The target is phosphopantetheine adenylyltransferase from Bacteroidota.

Target sequence: MKRVAFFPGSFDPFTKGHEDIVRRGLKLFDEIIIGIGTNSAKKRYFEIPEIESAIKRAFQDDERVKVVHYDDLTAAVAQQYGARFIIRGLRNTTDFEYENTISQVNRQLVADLETVFLITSPEFAPISSTIVRELHKFGADISSYIP

Starting minibinder: MEPYERVRVYSERIARNTRWTFEWEQDGDDIEQHLRMYRDPDDEEPIGESTYRFRDGKLTSIDEYTGSDNW

A model of the two together, with the target as the first chain:
């Protein structure tokens, strides 16, 4: 049976750190679906079509990577696309405390997705979408942080 | 136990840790529950938040914020 993983996030923007997680995830899974959450409570910096296009370009030669955007429960959307796994990246112990705790709470509500964590590569751990957005606001070149 | 009660009970247990807070409000049939993590207990802004919304006891959304950082 095909092993499909769902990689949810805001991806505002999608960074080389995210790209690394996807490319390494393809060593574990047959397919990865990158899910761009369209959260109404969050103010986006980059537009969804722009983010989606950038991800599609980064993986244009790899049919194992797909991109969607969604506004429903992550678990429901993952199951809709046949994913039995969620993948997430961890940069540090603060990420782990947050992600582990939230994963356990969500298990009280929604069934049956296994969450797999990949520890980020050291060279990408300092990259965050927040830092990239701040640099972009001030006119700095962000090309070294995005695919 | 109802979904919103399961989240509330578990989240209240988590919030005994000073790095986490749990708050909720109800407006008629709508319940909104906020589980927040702070880097330091005295910070004004969380470094991550999960918001659980229920209508008539059924989960309708989970909204997550982690400062838009890499995950």
């Amino acid at each position: 049976m095909k092993r499909v993983a769902f990689f949810p996030g805001s991806f505002d923007p999608f960074t080389k750190g995210h790209e690394d997680i996807v490319r390494r995830g393809l060593k574990l899974f047959d397919e990865i679906i990158i899910g761009i959450g369209t959260n109404s409570a969050k103010k986006r910096y980059f537009e969804i079509p722009e983010i989606e296009s950038a991800i599609k370009r980064a993986f244009q030669d790899d049919e194992r990577v797909k991109v969607v955007h969604y506004d429903d429960l992550t678990a429901a959307v993952a199951q809709q696309y046949g994913a039995r796994f969620i993948i997430r990246g961890l940069r540090n112990t603060t990420d782990f405390e947050y992600e582990n705790t939230i994963s356990q709470v969500n298990r009280q509500l929604v069934a049956d997705l296994e969450t797999v964590f990949l520890i980020t590569s050291p060279e990408f751990a300092p990259i965050s979408s927040t830092i990239v957005r701040e640099l972009h606001k001030f006119g700095a070149d962000i090309s070294s942080y995005i695919p | 136990m109802e979904p919103y009660e399961r989240v509330r009970v578990y989240s209240e247990r988590i919030a005994r840790n000073t790095r986490w807070t749990f708050e909720w409000e109800q407006d008629g049939d709508d319940i909104e529950q906020h589980l927040r993590m702070y880097r330091d207990p005295d910070d004004e802004e969380p470094i991550g938040e999960s918001t659980y919304r229920f209508r008539d006891g059924k989960l309708t959304s989970i909204d997550e914020y982690t400062g838009s950082d890499n995950w």

All structures here are computed, and every statement about binding is a prediction from a modeled interface, not a measurement.

Once T66N+S68D is introduced, the design becomes a tighter predicted binder. On the binder's fourth strand, T66 rests against target Y98, whereas N66 only grazes Y98 and E99. In the following loop, D68 brushes target S129 and T130, as serine does. These contacts do not explain the gain, and neither swap can be credited alone. Both carry forward.

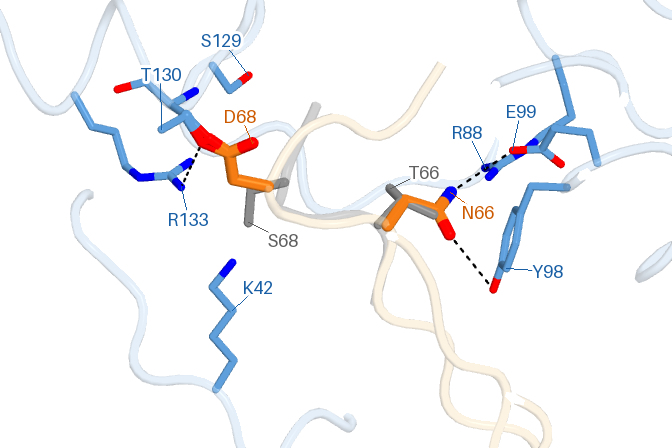
T66N+S68D, with old side chains in gray, new ones in orange, and target residues including K42, Y98, E99, S129 and T130 in blue. Throughout, dashed lines are the polar contacts of just the one model drawn; the discussion ignores those that don't recur across predictions.

Versus the best design so far, G48D+E49F is predicted to bind far worse. Before the swaps, G48 on the binder's third strand lies lightly against target Y98, and the E49 backbone hydrogen-bonds to that tyrosine. The variant cannot be placed reliably. There may be too little room for an aspartate or a bulky ring, though the two effects are not separated. Both swaps are dropped.

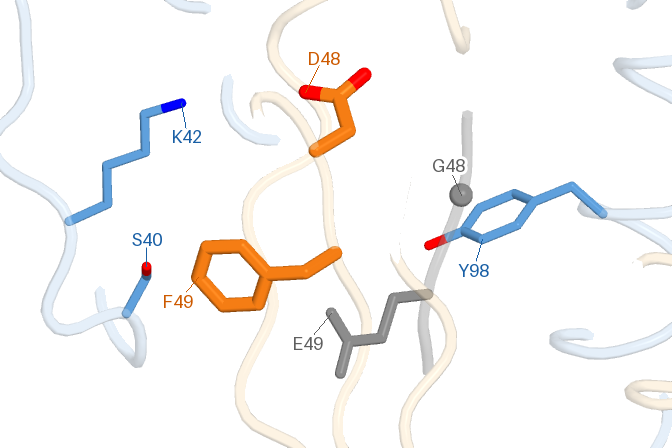
G48D+E49F with target S40, K42 and Y98.

The R6L+M37P change seems to hurt predicted binding badly and is discarded. R6 on the binder's helix hydrogen-bonds to the backbone of target Q108, while M37 on the second strand lies against target E97 and Y98. The variant has no dependable binding geometry. Leucine cannot make arginine's side-chain bond, and proline tends to disrupt strands, so either could be responsible.

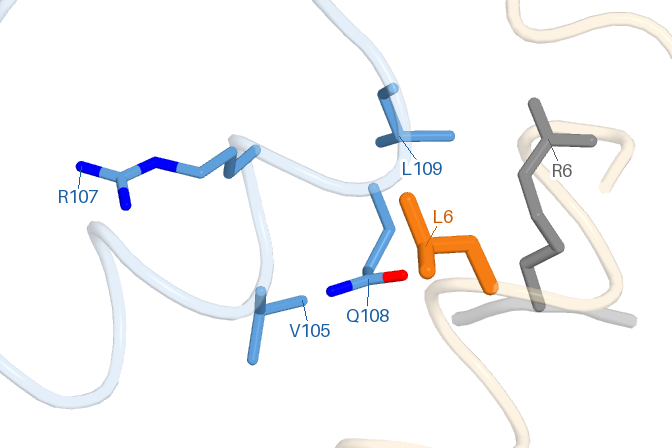
R6L laid onto the earlier design's pose, with target V105, R107, Q108 and L109.

For S11V, the computed effect on binding is unfavorable. This helix position only skims target V105 as either serine or valine. Elsewhere, binder L35 and M37 gain packing with target I102 and T94, respectively, while binder Y10 loses its contact with target Q108. The branched valine may shift how the helix sits, but the contacts give no clear cause. S11 stays.

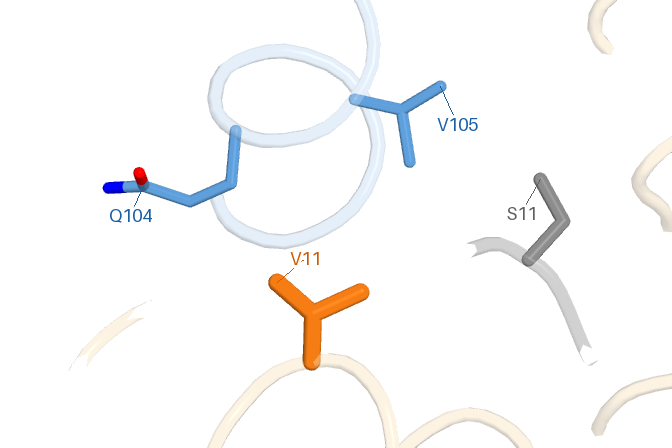
S11V with target Q104 and V105, the old binder laid onto the new pose.

With M37V+F54Y in place, the design becomes a much weaker binder in the model. Binder M37 normally covers target E97 and Y98, and F54 on the third strand meets target L109. No trustworthy complex emerges after the swaps. Valine may lack the reach at 37, or the added hydroxyl at 54 may fit poorly beside a hydrophobic leucine. Neither is kept.

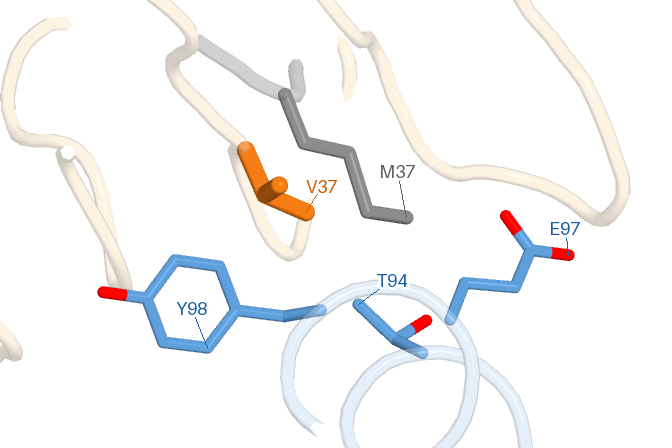
M37V with target T94, E97 and Y98.

Compared with the best design so far, R6M+L59Y is expected to bind far worse. Methionine cannot reproduce the bond from binder R6 to the target Q108 backbone. On the fourth strand, L59 nestles against target L73 and L109, where a larger tyrosine could be crowded. The variant's position on the target is uncertain, so both explanations are tentative, and the pair is set aside.

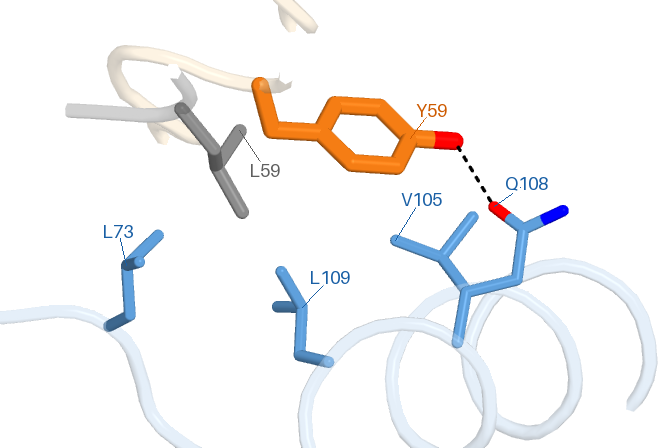
L59Y with target L73, V105, Q108 and L109.

The L35K+G67M change appears to damage modeled binding severely. L35 on the binder's second strand lightly contacts target I102 and V105, while loop residue G67 has no consistent partner at this stage. The variant finds no convincing fit. A charged lysine beside those nonpolar residues is a plausible cost, as is lost flexibility in the loop. Both swaps are left behind.

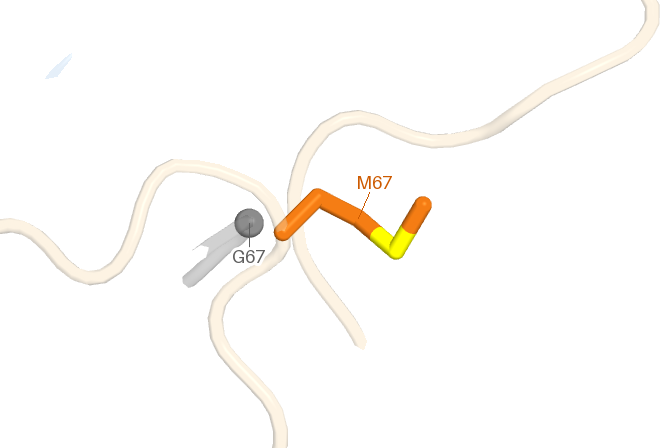
G67M, with no target residue near enough to be drawn.

The predicted effect of E49V on binding is unfavorable. The hydrogen bond from this third-strand position to target Y98 survives, since it uses the binder's backbone. Binder R19 even gains packing against target E97, and binder D63 gains a hydrogen bond to the target A41 backbone. The contacts leave the decline unexplained, and E49 stays.

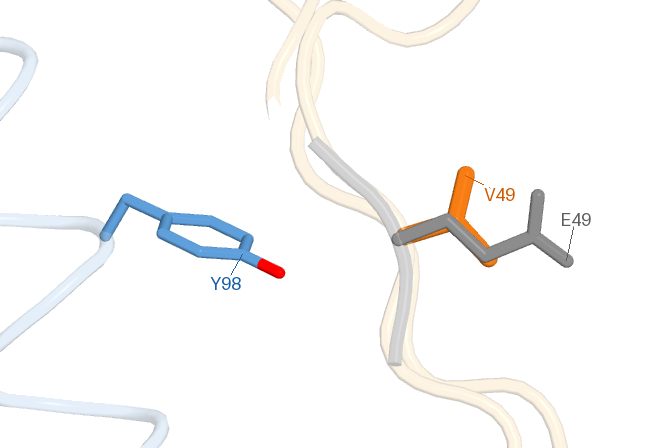
E49V beside target Y98.

Once L35F is introduced, predicted binding becomes weaker. The ring presses against target V105, where leucine only grazes V105 and I102. Binder N17 and S50 gain hydrogen bonds to target E97 and Y98, respectively, but binder W20 loses its packing with E97. The extra bulk may unsettle neighboring side chains at a cost greater than the local gain. L35 is retained.

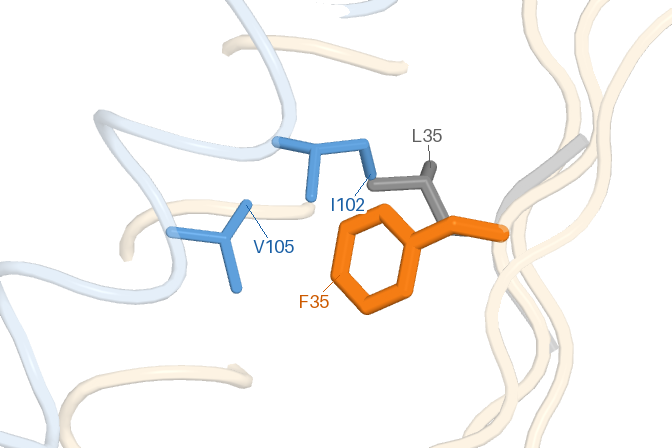
L35F with target I102 and V105.

Against the best design so far, E64D is predicted to bind about equally well. E64 on the binder's fourth strand forms a salt bridge with target R88. The shorter aspartate keeps the charge but loses the bridge, making only glancing contact with target S40, Y98 and I102. That bridge therefore seems to contribute little overall. The design keeps E64.

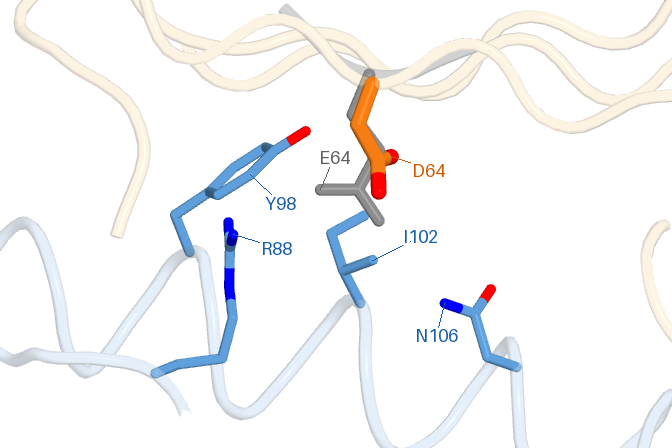
E64D with target R88, Y98, I102 and N106.

The P3G+Y52F change seems to hurt computed binding greatly. Position 3 on the binder's helix just reaches target L109 either way. On the third strand, F52 preserves tyrosine's packing against target V105 and L109 but loses its hydrogen bond to N106. New bonds from binder S50 to target Y98 and from binder D69 to target T130 do not compensate. The missing hydroxyl is a likely cause, although glycine could also loosen the start of the helix. Neither swap is adopted.

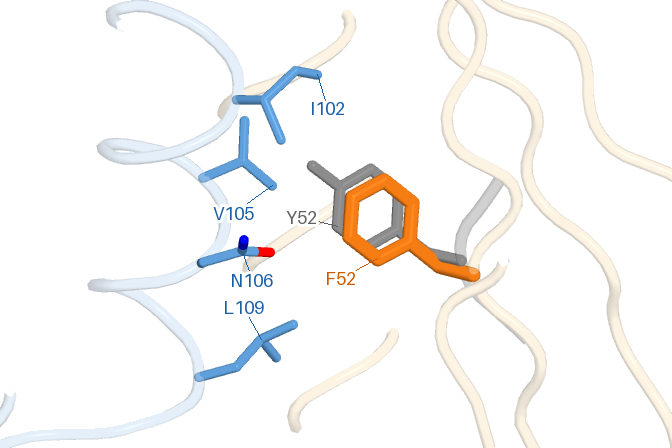
Y52F with target I102, V105, N106 and L109.

For R6Q+L59D, the modeled effect on binding is strongly unfavorable. The variant has no reliable placement from which to read contacts. Aspartate puts a charge where binder L59 meets the hydrophobic target residues L73 and L109, and glutamine may be too short to replace binder R6 at the target Q108 backbone. Either could explain the loss, and both are dropped.

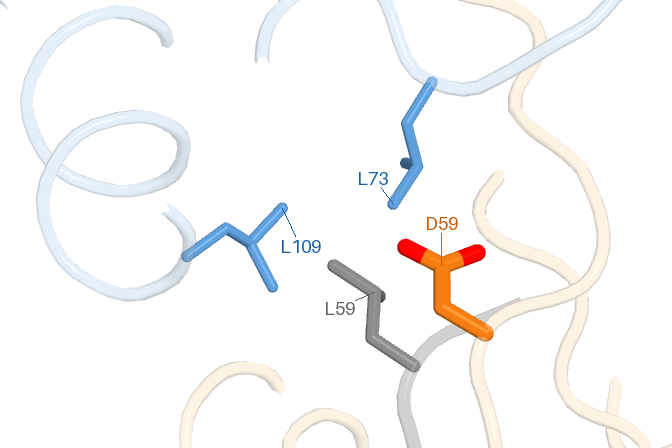
L59D with target L73 and L109.

Once Y10L+G67E is introduced, the design is predicted to bind more tightly. On the helix, L10 preserves tyrosine's packing with target V105 and Q108, though not with Q104. In the loop, E67 makes a backbone hydrogen bond to target T130 where glycine has no stable contact. Binder D63 gains a hydrogen bond to target N39, and binder D68 now lies against target R91 and forms a salt bridge with it. A better-seated acidic loop may account for the gain, but the leucine could contribute too. Both swaps join T66N+S68D.

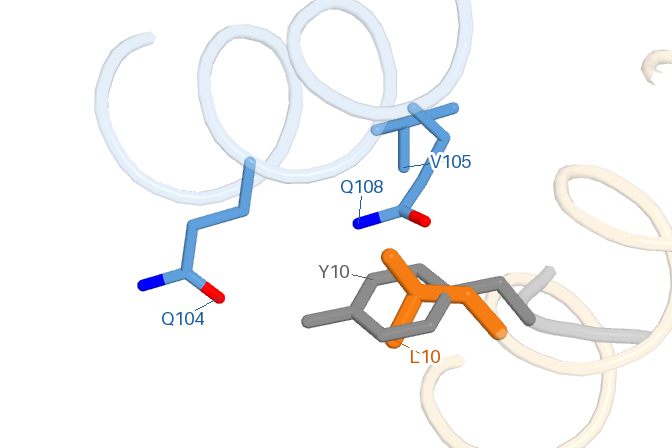
Y10L with target Q104, V105 and Q108.

Versus the best design so far, M37Q binds better in the prediction. Methionine simply rests on target E97 and Y98, whereas glutamine keeps the Y98 contact and hydrogen-bonds to E97. Its similar length and polar tip probably suit a site where a carboxylate adjoins an aromatic ring. Packing also shifts elsewhere: binder L10 picks up target Q104, binder S50 replaces W20 against target I102, and binder D68 sits less closely on target R91 while keeping the salt bridge. M37Q carries forward.

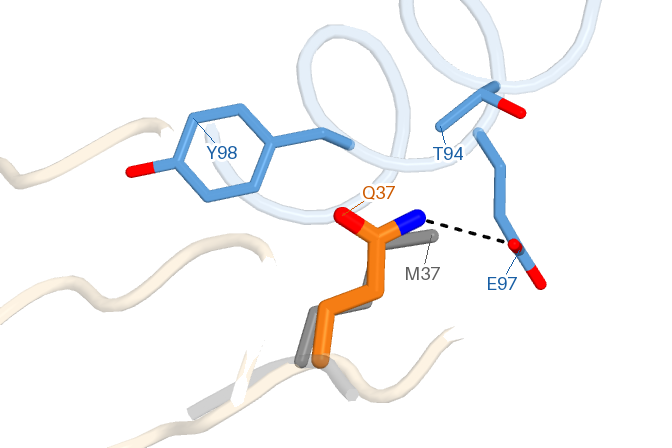
M37Q with target T94, E97 and Y98.

The N66G change seems to hurt predicted binding. Binder N66 makes a backbone hydrogen bond to target K42 and leans on target Y98, while glycine keeps only a faint contact with K42. Farther along the tail, binder N70 loses its hydrogen bond to target E99, and binder W71 loses its backbone bond to target R88. Glycine's flexibility may loosen this whole segment, and N66 stays.

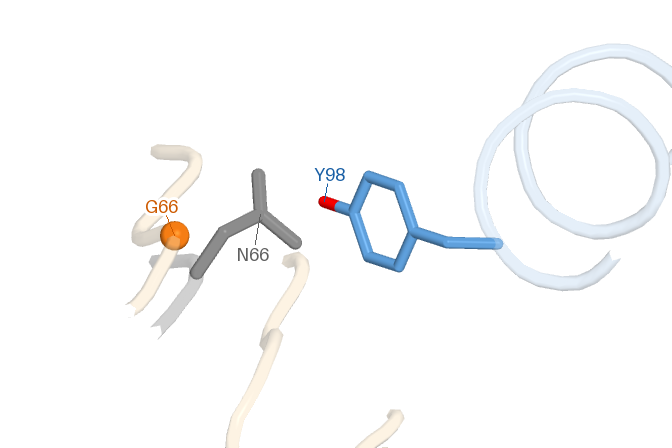
N66G beside target Y98.

For D56N, the predicted effect on binding is essentially null. Neither residue at this binder loop position keeps a lasting contact with the target, which probably explains why removing the charge matters so little. D56 is retained.

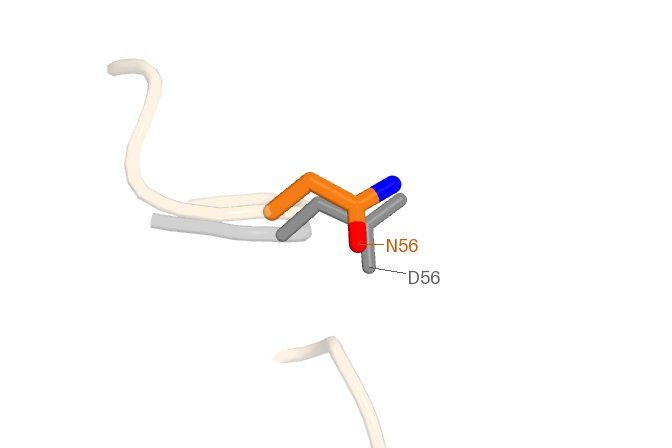
D56N, with no target residue close enough to appear.

The best design overall carries Y10L+M37Q+T66N+G67E+S68D. It is predicted to bind far better than the starting design, and its interface is modeled with confidence.

Final sequence: MEPYERVRVLSERIARNTRWTFEWEQDGDDIEQHLRQYRDPDDEEPIGESTYRFRDGKLTSIDEYNEDDNW

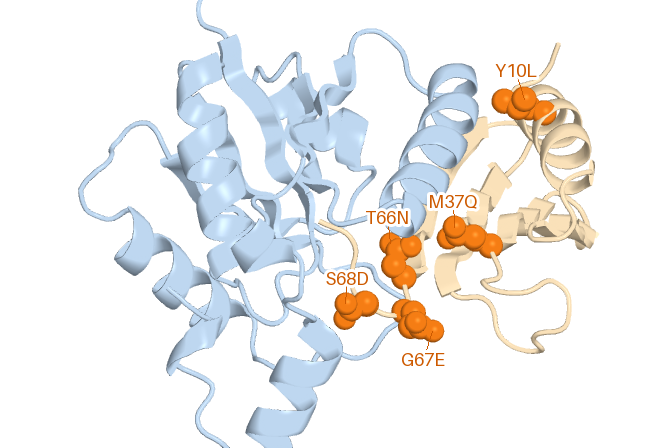
The final complex, with the target in pale blue, the binder in pale orange, and side chains that differ from the start as orange spheres.

The predictions favor a binder that covers the target's hydrophobic L73, V105 and L109 with nonpolar and aromatic side chains, here V7, L10, Y52, F54, L59 and I62. Hydrogen bonds border that patch, from binder Y52 to target N106 and from binder R6 to the target Q108 backbone. Keeping R6, Y52, F54 and L59 looks prudent, although each is changed only alongside another swap. Around target E97 and Y98, the models favor side chains that combine reach with polar bonding: binder R19 supplies a salt bridge, while W20 and Q37 both pack and hydrogen-bond. Q37 is the only improvement isolated by a single swap.

At the binder's C-terminal end, the predictions favor asparagine over glycine at 66, followed by an acidic loop. In the final model, binder D68 pairs with target R91, binder D69 pairs with target K42 and R133, and the binder E67 backbone bonds to target T130. Binder W71 lodges among target residues including H18, I21, R91 and F124, which suggests a place for a large aromatic side chain, though no variant tests it.

The predictions argue against valine at binder positions 11 and 49 and phenylalanine at 35, even though each adds contacts somewhere. Less directly, the paired swaps warn against proline in a binding strand, a charge facing the hydrophobic patch, and removal of the hydrogen bonds along that patch's edge.